# Side-chain replacements in a minibinder for a GPP34 family phosphoprotein

The target is a GPP34 family phosphoprotein from Arsenicicoccus, possibly a single domain of it: MQLAEELLLLLTDDETGRMAVPERTLDLAVAGGALSELGAVERVRVVQEHEHVLGSLGQPVQSGRLVIDDEVSHTPDPVLDGALEVFRGMQGRKLTNVLPIMGRALYPTLHRDLAEQGVLRREAPQRQSMIPRTSWVAVDSSHEDAIRRHLGDVLLRDAEPDDRARHLIGLLHAIGAVLVAMPELEVDRERALQTALEVRSLTDVHGPCGRVLAAVDELMAR

The starting design is a minibinder of 63 residues: MTERAKKAIAELRAAFKRMDAPGYTLSESYAVLIEIIEKNDLNPSEARDVEDVYVELFSEFYQ

The two are predicted to dock like this:
Amino acid sequence: MQLAEELLLLLTDDETGRMAVPERTLDLAVAGGALSELGAVERVRVVQEHEHVLGSLGQPVQSGRLVIDDEVSHTPDPVLDGALEVFRGMQGRKLTNVLPIMGRALYPTLHRDLAEQGVLRREAPQRQSMIPRTSWVAVDSSHEDAIRRHLGDVLLRDAEPDDRARHLIGLLHAIGAVLVAMPELEVDRERALQTALEVRSLTDVHGPCGRVLAAVDELMAR
Amino acid sequence: MTERAKKAIAELRAAFKRMDAPGYTLSESYAVLIEIIEKNDLNPSEARDVEDVYVELFSEFYQ
Repeated sequence: MQLAEELLLLLTDDETGRMAVPERTLDLAVAGGALSELGAVERVRVVQEHEHVLGSLGQPVQSGRLVIDDEVSHTPDPVLDGALEVFRGMQGRKLTNVLPIMGRALYPTLHRDLAEQGVLRREAPQRQSMIPRTSWVAVDSSHEDAIRRHLGDVLLRDAEPDDRARHLIGLLHAIGAVLVAMPELEVDRERALQTALEVRSLTDVHGPCGRVLAAVDELMAR
Repeated sequence: MTERAKKAIAELRAAFKRMDAPGYTLSESYAVLIEIIEKNDLNPSEARDVEDVYVELFSEFYQ
């Protein structure tokens, strides 16, 4: 299961399929998760100052921006492959413009993959909506429960974060959704948020994940 | 809606008319969208207005 899928599950209600955060906030979470995972598997990289890199329309790319490291091959993962296809057109652009677009683009791929895994199912549009829309509700919550238990071990019980917990906690902190994703942390709110900040600080600010978090911070401050 | 957003939307609609021709890919459509957003120096609200039109056009084009 990909980071973007885990963030989608943590930030949507299992019973109703409703978002637990504003739509624009969820867009940043899923885009940030997808790009962070692409960085972690080395399919996306940071342009260095000595490089001469061109974007998708032949424009020069500034150092510090994200580009695809290998444009020839697909990944075996349909979520990563879908994220690469969307990002290919936007590589080398300002992440503050990229993240909102990419987040909105990913939902069909995320929902399809989670349905194929037997985690979500599609429901018919509800008559109560002014605009009928397909809803996605949980069929199997066991993976989401395992994710919450793992994050709780780090945030409440001082367990060492692995790479996945670091990425998830870093993004949840950046969008202000640690407590939204983990309501049980309210019993020790200040400690949980401080631990989340400490875990986030483990991310290399010069790597792909650090660049994603900085862009999310900027978008959240707007 | 601001005049910058209206101009960007007009540019996007014109681009999507041309993309009705064979040869446009999903990645090329996003390249055009983000180029229009950056070229017009749109703020987040203006960019969202353009993205809403992109989603409508994409739905009709790639059904």

The site on the target includes the nonpolar helical residues Val86, Met90, Val98, Ile101 and Ala105. Target loops contribute Leu57, Arg93 and Lys94, and further charges come from Glu23, Arg24 and Arg104. The binder faces this surface with helices 2 and 3.

All structures and binding changes here are computed predictions, and none has been measured. Each candidate makes one replacement in the binder and is compared with the running best, initially the starting design.

## Helix 2 and the scaffold

Problem: Is L33M predicted to strengthen or weaken the complex with the target?

Solution: It is predicted to weaken it greatly. Binder Leu33, on helix 2, rests against target Ile101, whereas the methionine variant cannot be placed reliably on the target. Both side chains are nonpolar, so leucine's shorter, branched shape may be what matters. Leu33 stays.

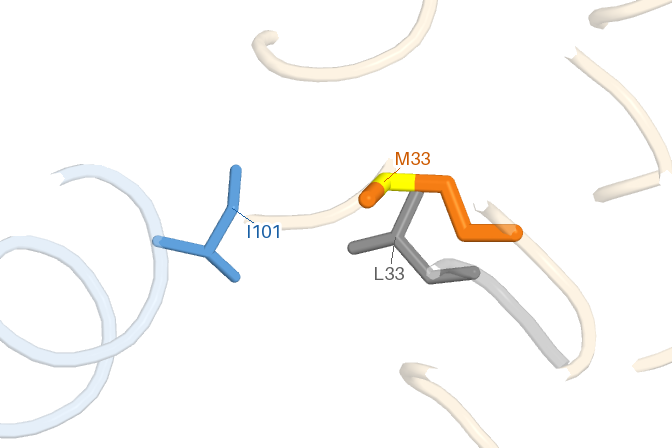
L33M beside target Ile101, with the old side chain in gray, the new one in orange and the target residue in blue. Each close-up shows one of several predicted models, with close polar atoms joined by dashes; the text counts only contacts that most of the models share.

Problem: What's the predicted binding verdict on F16K?

Solution: Favorable, with much stronger binding expected. Binder position 16 lies on helix 1, and neither phenylalanine nor lysine keeps in contact with the target. Elsewhere, binder Ile37 now meets target Asn97, and binder Glu38 leans on target Lys94. Exchanging an aromatic ring for a flexible, charged chain may alter how the helices settle, but direct contacts do not explain the gain. This candidate becomes the running best, and Lys16 is carried forward.

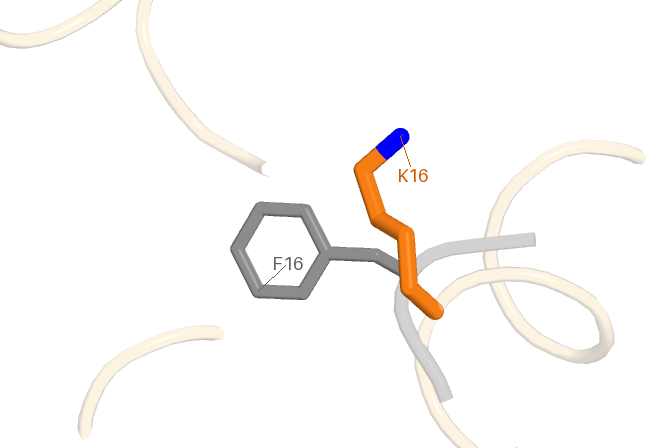
F16K in close-up, with no target residue near enough to be drawn.

Problem: Should L33W be considered a gain-of-binding variant in the model?

Solution: No, it is predicted to lose a great deal of binding. Binder Trp33 touches target Ile101 as leucine does, but binder Arg48 loses its salt bridge to target Asp27 and its packing against target Arg104. Binder Glu38 also stops leaning on target Lys94. The large ring may push the binder out of alignment. Together with L33M, this suggests a space sized for leucine, which is kept.

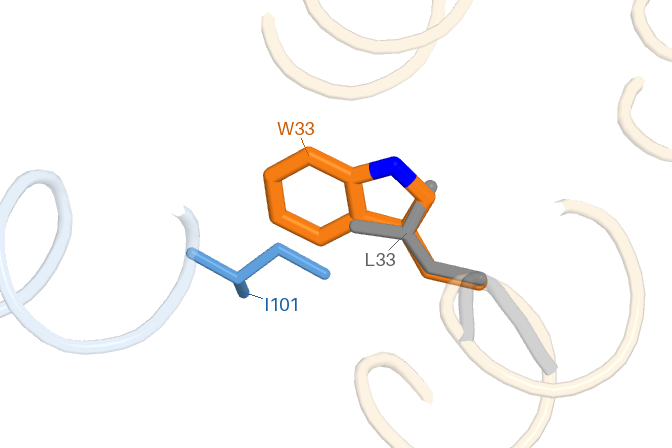
L33W shown with target Ile101.

Problem: Classify the predicted effect of A31M as affinity-enhancing, affinity-reducing or neutral.

Solution: Strongly affinity-reducing, as modelled. Binder Ala31, on helix 2, fits against target Leu57 and Gly89, and with methionine no dependable bound arrangement emerges. Glycine lets a partner come right up to the backbone, so there is probably little room beyond alanine's methyl group. Ala31 stays.

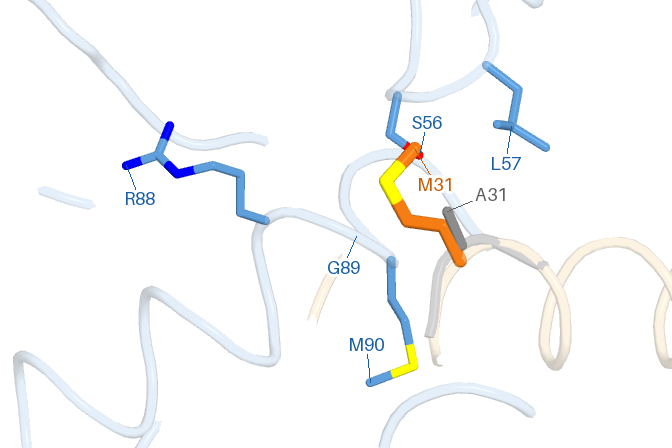
A31M overlaid on the earlier design's pose, near target Leu57, Gly89 and Met90.

## Around the target's Arg93 and Arg104

Problem: Is the E38W variant expected to bind the target more tightly than the running best does?

Solution: No, it is expected to bind far less tightly. From helix 2, binder Glu38 lies against target Arg93 and Lys94, forms a salt bridge with that arginine, and hydrogen-bonds to the target's Lys94 backbone and to Asn97. Tryptophan has neither the charge nor the acceptor oxygens for this network, which probably explains why the variant's position on the target is uncertain. Glu38 is kept.

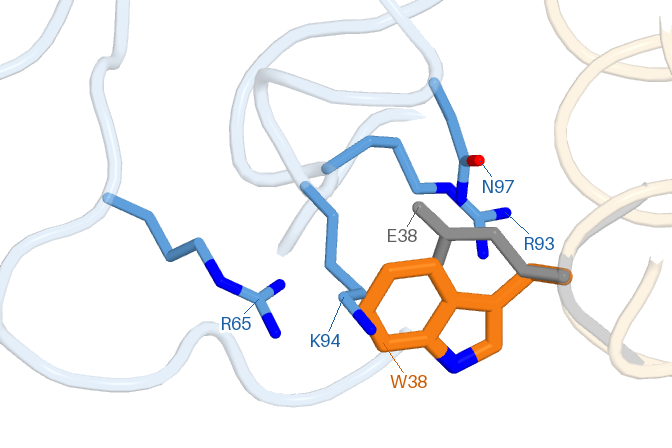
E38W overlaid on the earlier design's pose, with target Arg65, Arg93, Lys94 and Asn97.

Problem: Is predicted binding impaired by E35F?

Solution: No, it is predicted to be preserved. Binder Glu35, on helix 2, touches target Leu57 and forms a salt bridge with target Arg93. Phenylalanine keeps only the leucine contact, and binder Ile37 and Glu38 stop packing against target Asn97 and Lys94, respectively. Either these interactions add little or the ring makes up for them. The running best is unchanged.

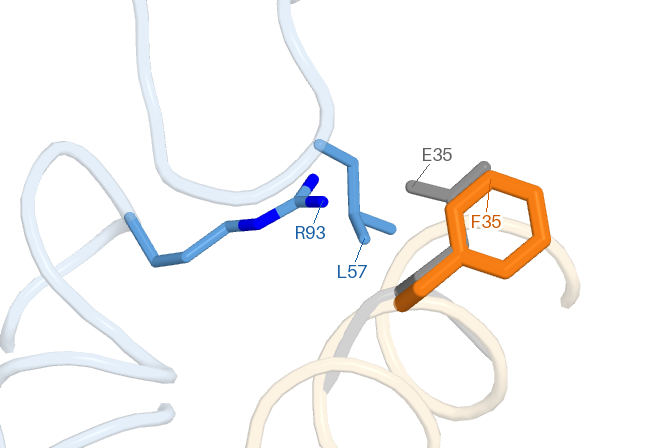
E35F beside target Leu57 and Arg93.

Problem: Does E35Q strengthen or weaken the modelled complex?

Solution: It is predicted to do neither. Binder Gln35 still touches target Leu57 but lacks the salt bridge to target Arg93, and binder Glu38 again loses its packing on target Lys94. Glutamine removes the charge while keeping nearly the same shape, so this comparison suggests more directly that the bridge is dispensable, perhaps because Glu38 also pairs with that arginine. Glu35 remains.

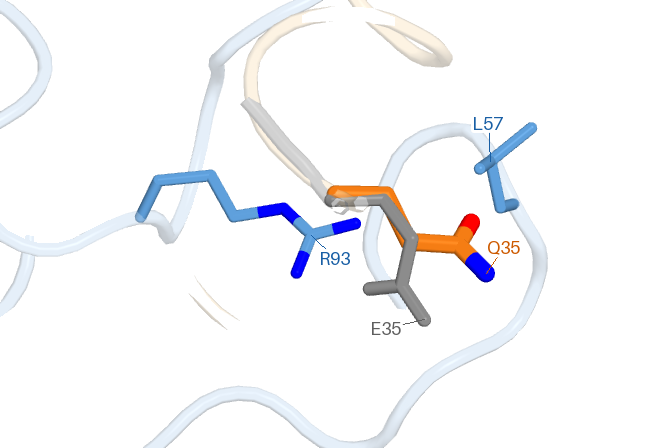
E35Q beside target Leu57 and Arg93.

Problem: What's the computed binding verdict on V55E?

Solution: Indifferent, with no real change predicted. Binder Val55, on helix 3, only grazes target Arg104, while glutamate forms a salt bridge with it. That arginine already pairs with binder Glu51 and Asp52, so another acid may add little. Binder Ile37 and Glu38 also lose their packing against target Asn97 and Lys94. The replacement is not carried forward.

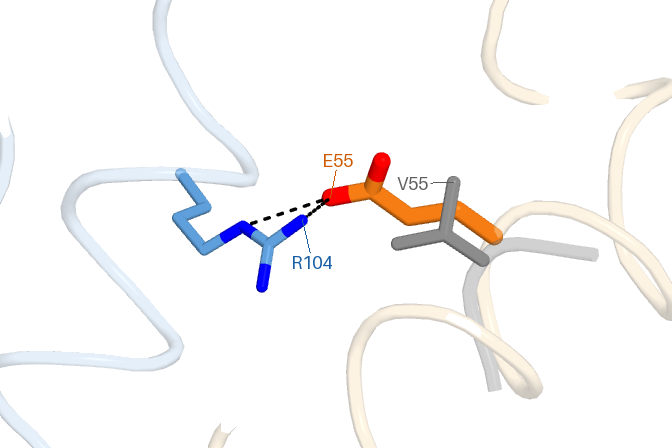
V55E shown with target Arg104.

## The surface around the target's Met90 and Ala105

Problem: Classify I34D by its predicted effect: affinity-enhancing, affinity-reducing or neutral?

Solution: Affinity-reducing, by a large predicted margin. Binder Ile34, on helix 2, nestles among target Met90, Arg93, Asn97, Val98 and Ile101. The aspartate variant finds no convincing placement. It likely gives up nonpolar packing and forces a charge away from water, a cost that the nearby arginine apparently cannot offset. Ile34 stays.

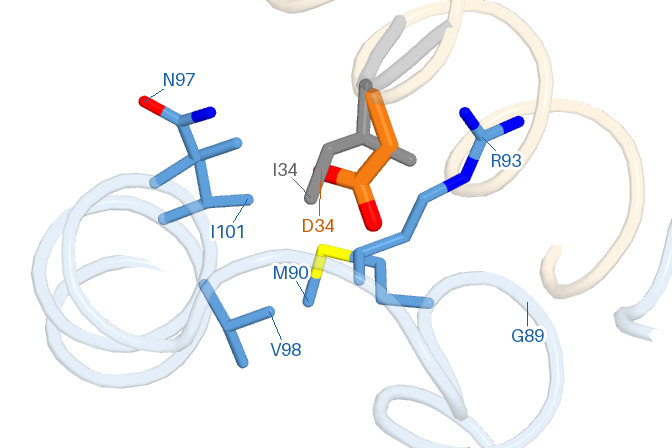
I34D overlaid on the earlier design's pose, among target Met90, Arg93, Asn97, Val98 and Ile101.

Problem: Is the S27Q variant predicted to bind more tightly than the running best does?

Solution: No, much less tightly in the model. In the running best, binder Ser27 on helix 2 hydrogen-bonds to the backbone of target Gly89. With glutamine, the bound geometry is unreliable. Glutamine can also donate a hydrogen bond, but it is probably too long for a gap that serine spans. Ser27 is kept.

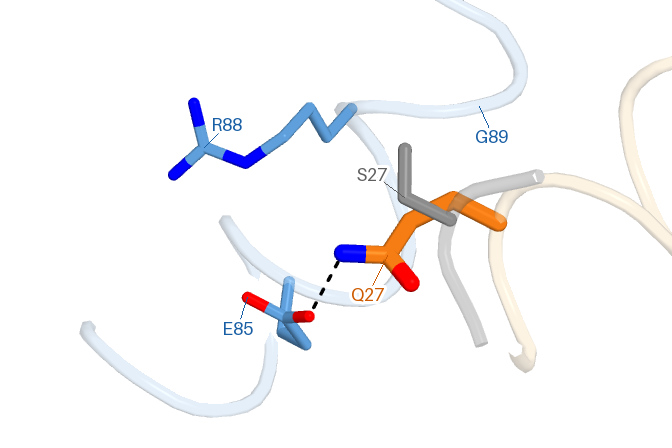
S27Q near target Glu85, Arg88 and Gly89.

Problem: Does the modelled Y30Q variant hold the target more tightly than the running best does?

Solution: No, its predicted hold is far weaker. Binder Tyr30, on helix 2, covers target Val86, Met90, Ile101 and Ala105, of which glutamine reaches only Met90. Other contacts rearrange: binder Leu26 moves from target Glu85 to Val86, binder Ala31 and Ile34 lose target Gly89 and Asn97, and binder Tyr54 and Val55 pick up target Ile101 and Arg104. A polar amide seems a poor match for this nonpolar patch, and the running best stands.

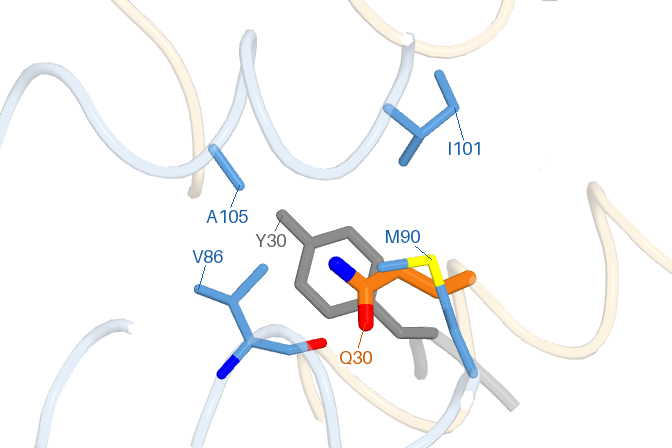
Y30Q with target Val86, Met90, Ile101 and Ala105.

Problem: Is computed binding impaired by Y62E?

Solution: No, it is expected to be preserved. Binder Tyr62, in a loop at the chain's end, touches target Ala105, whereas glutamate makes no lasting contact. Binder Glu38 also loses its packing on target Lys94. The tyrosine contact appears peripheral, but removing it brings no advantage, so Tyr62 remains.

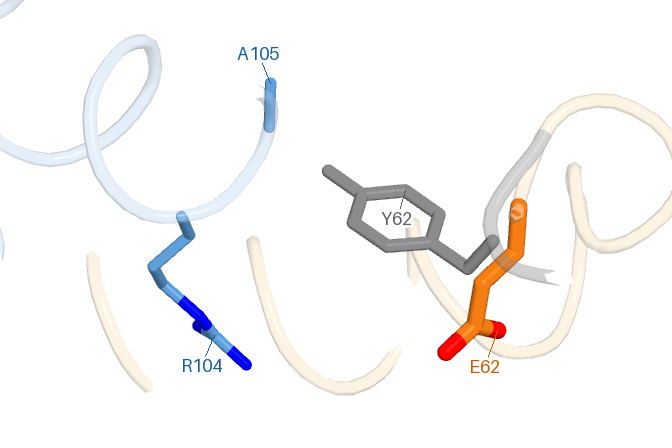
Y62E near target Arg104 and Ala105.

## The target's Ile101 and the charges facing helix 3

Problem: Is E51K expected to strengthen or weaken the complex?

Solution: It is expected to weaken it severely. Binder Glu51, on helix 3, lies against target Ile101 and Arg104 and forms a salt bridge with the latter. The lysine variant has no trustworthy bound position, plausibly because attraction to the arginine turns into repulsion. Glu51 stays.

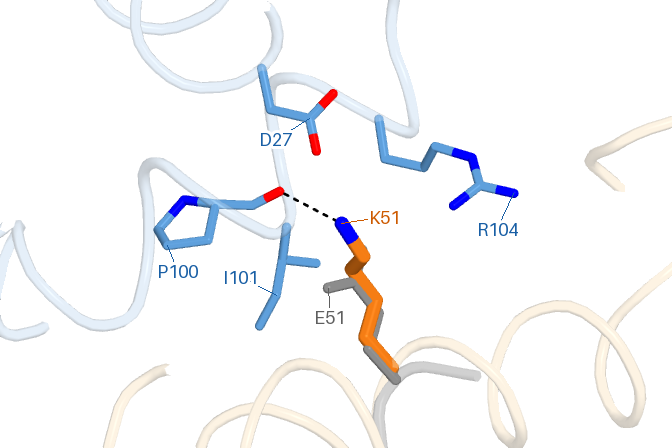
E51K with target Asp27, Pro100, Ile101 and Arg104.

Problem: What's the predicted binding verdict on Y30L?

Solution: Favorable, with stronger binding expected. Binder Leu30 keeps tyrosine's contacts with target Val86 and Met90 but gives up Ile101 and Ala105. Binder Tyr62 gains target Arg104, while binder Ile34 and Glu38 lose packing against target Ile101 and Lys94. The contacts alone do not explain the improvement. Read alongside Y30Q, it suggests that a smaller side chain suits this position provided it is nonpolar. This candidate becomes the running best, carrying Lys16 and Leu30.

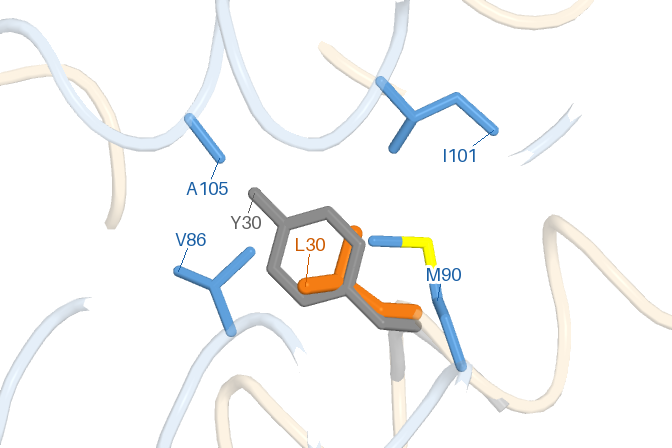
Y30L with target Val86, Met90, Ile101 and Ala105.

Problem: Should R48D be considered a predicted gain-of-binding variant?

Solution: No, computed binding falls sharply. Binder Arg48, on helix 3, forms a salt bridge with target Glu23 while sitting near the positive charge of target Arg24. Aspartate pairs with Arg24 instead, and binder Leu26 loses target Glu85. Trading one bridge for another does not readily explain so large a loss, although the nearby target acids Glu23 and Asp27 may repel aspartate. Arg48 is kept.

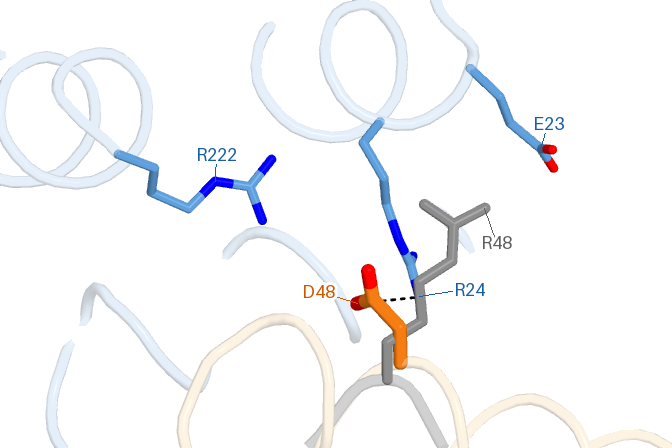
R48D near target Glu23, Arg24 and Arg222.

## The whole interface

The best design in the series carries F16K and Y30L and ranks far above the start, with a confidently predicted interface: MTERAKKAIAELRAAKKRMDAPGYTLSESLAVLIEIIEKNDLNPSEARDVEDVYVELFSEFYQ

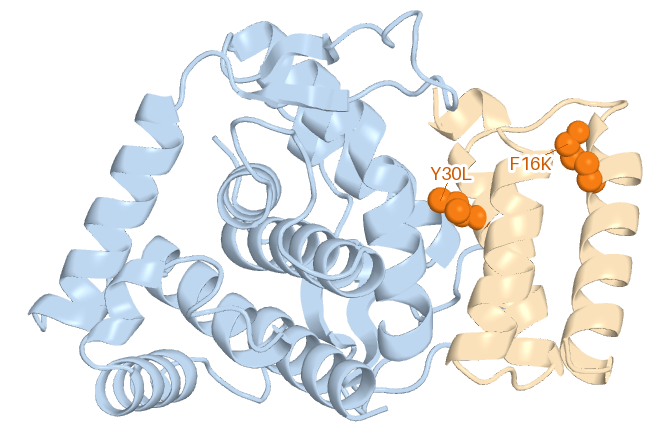
The final complex, with the target in pale blue, the binder in pale orange and the side chains changed by F16K and Y30L as orange spheres.

The predictions favor a closely fitted nonpolar face on binder helix 2: Leu30 against target Val86 and Met90, small Ala31 against target Leu57 and Gly89, Leu33 against target Ile101, and Ile34 against target Met90 and Val98. Around it, they favor a short serine at binder position 27, glutamates at 38 and 51 for target Arg93 and Arg104, and arginine at 48 for target Glu23. Away from the interface, lysine is preferred to phenylalanine at binder position 16, while positions 35, 55 and 62 tolerate the replacements tried.

In the binder, the predictions argue against longer or bulkier side chains at 27, 31 and 33, a polar amide at 30, an acid at 34, a large aromatic at 38, and charge reversal at 48 or 51.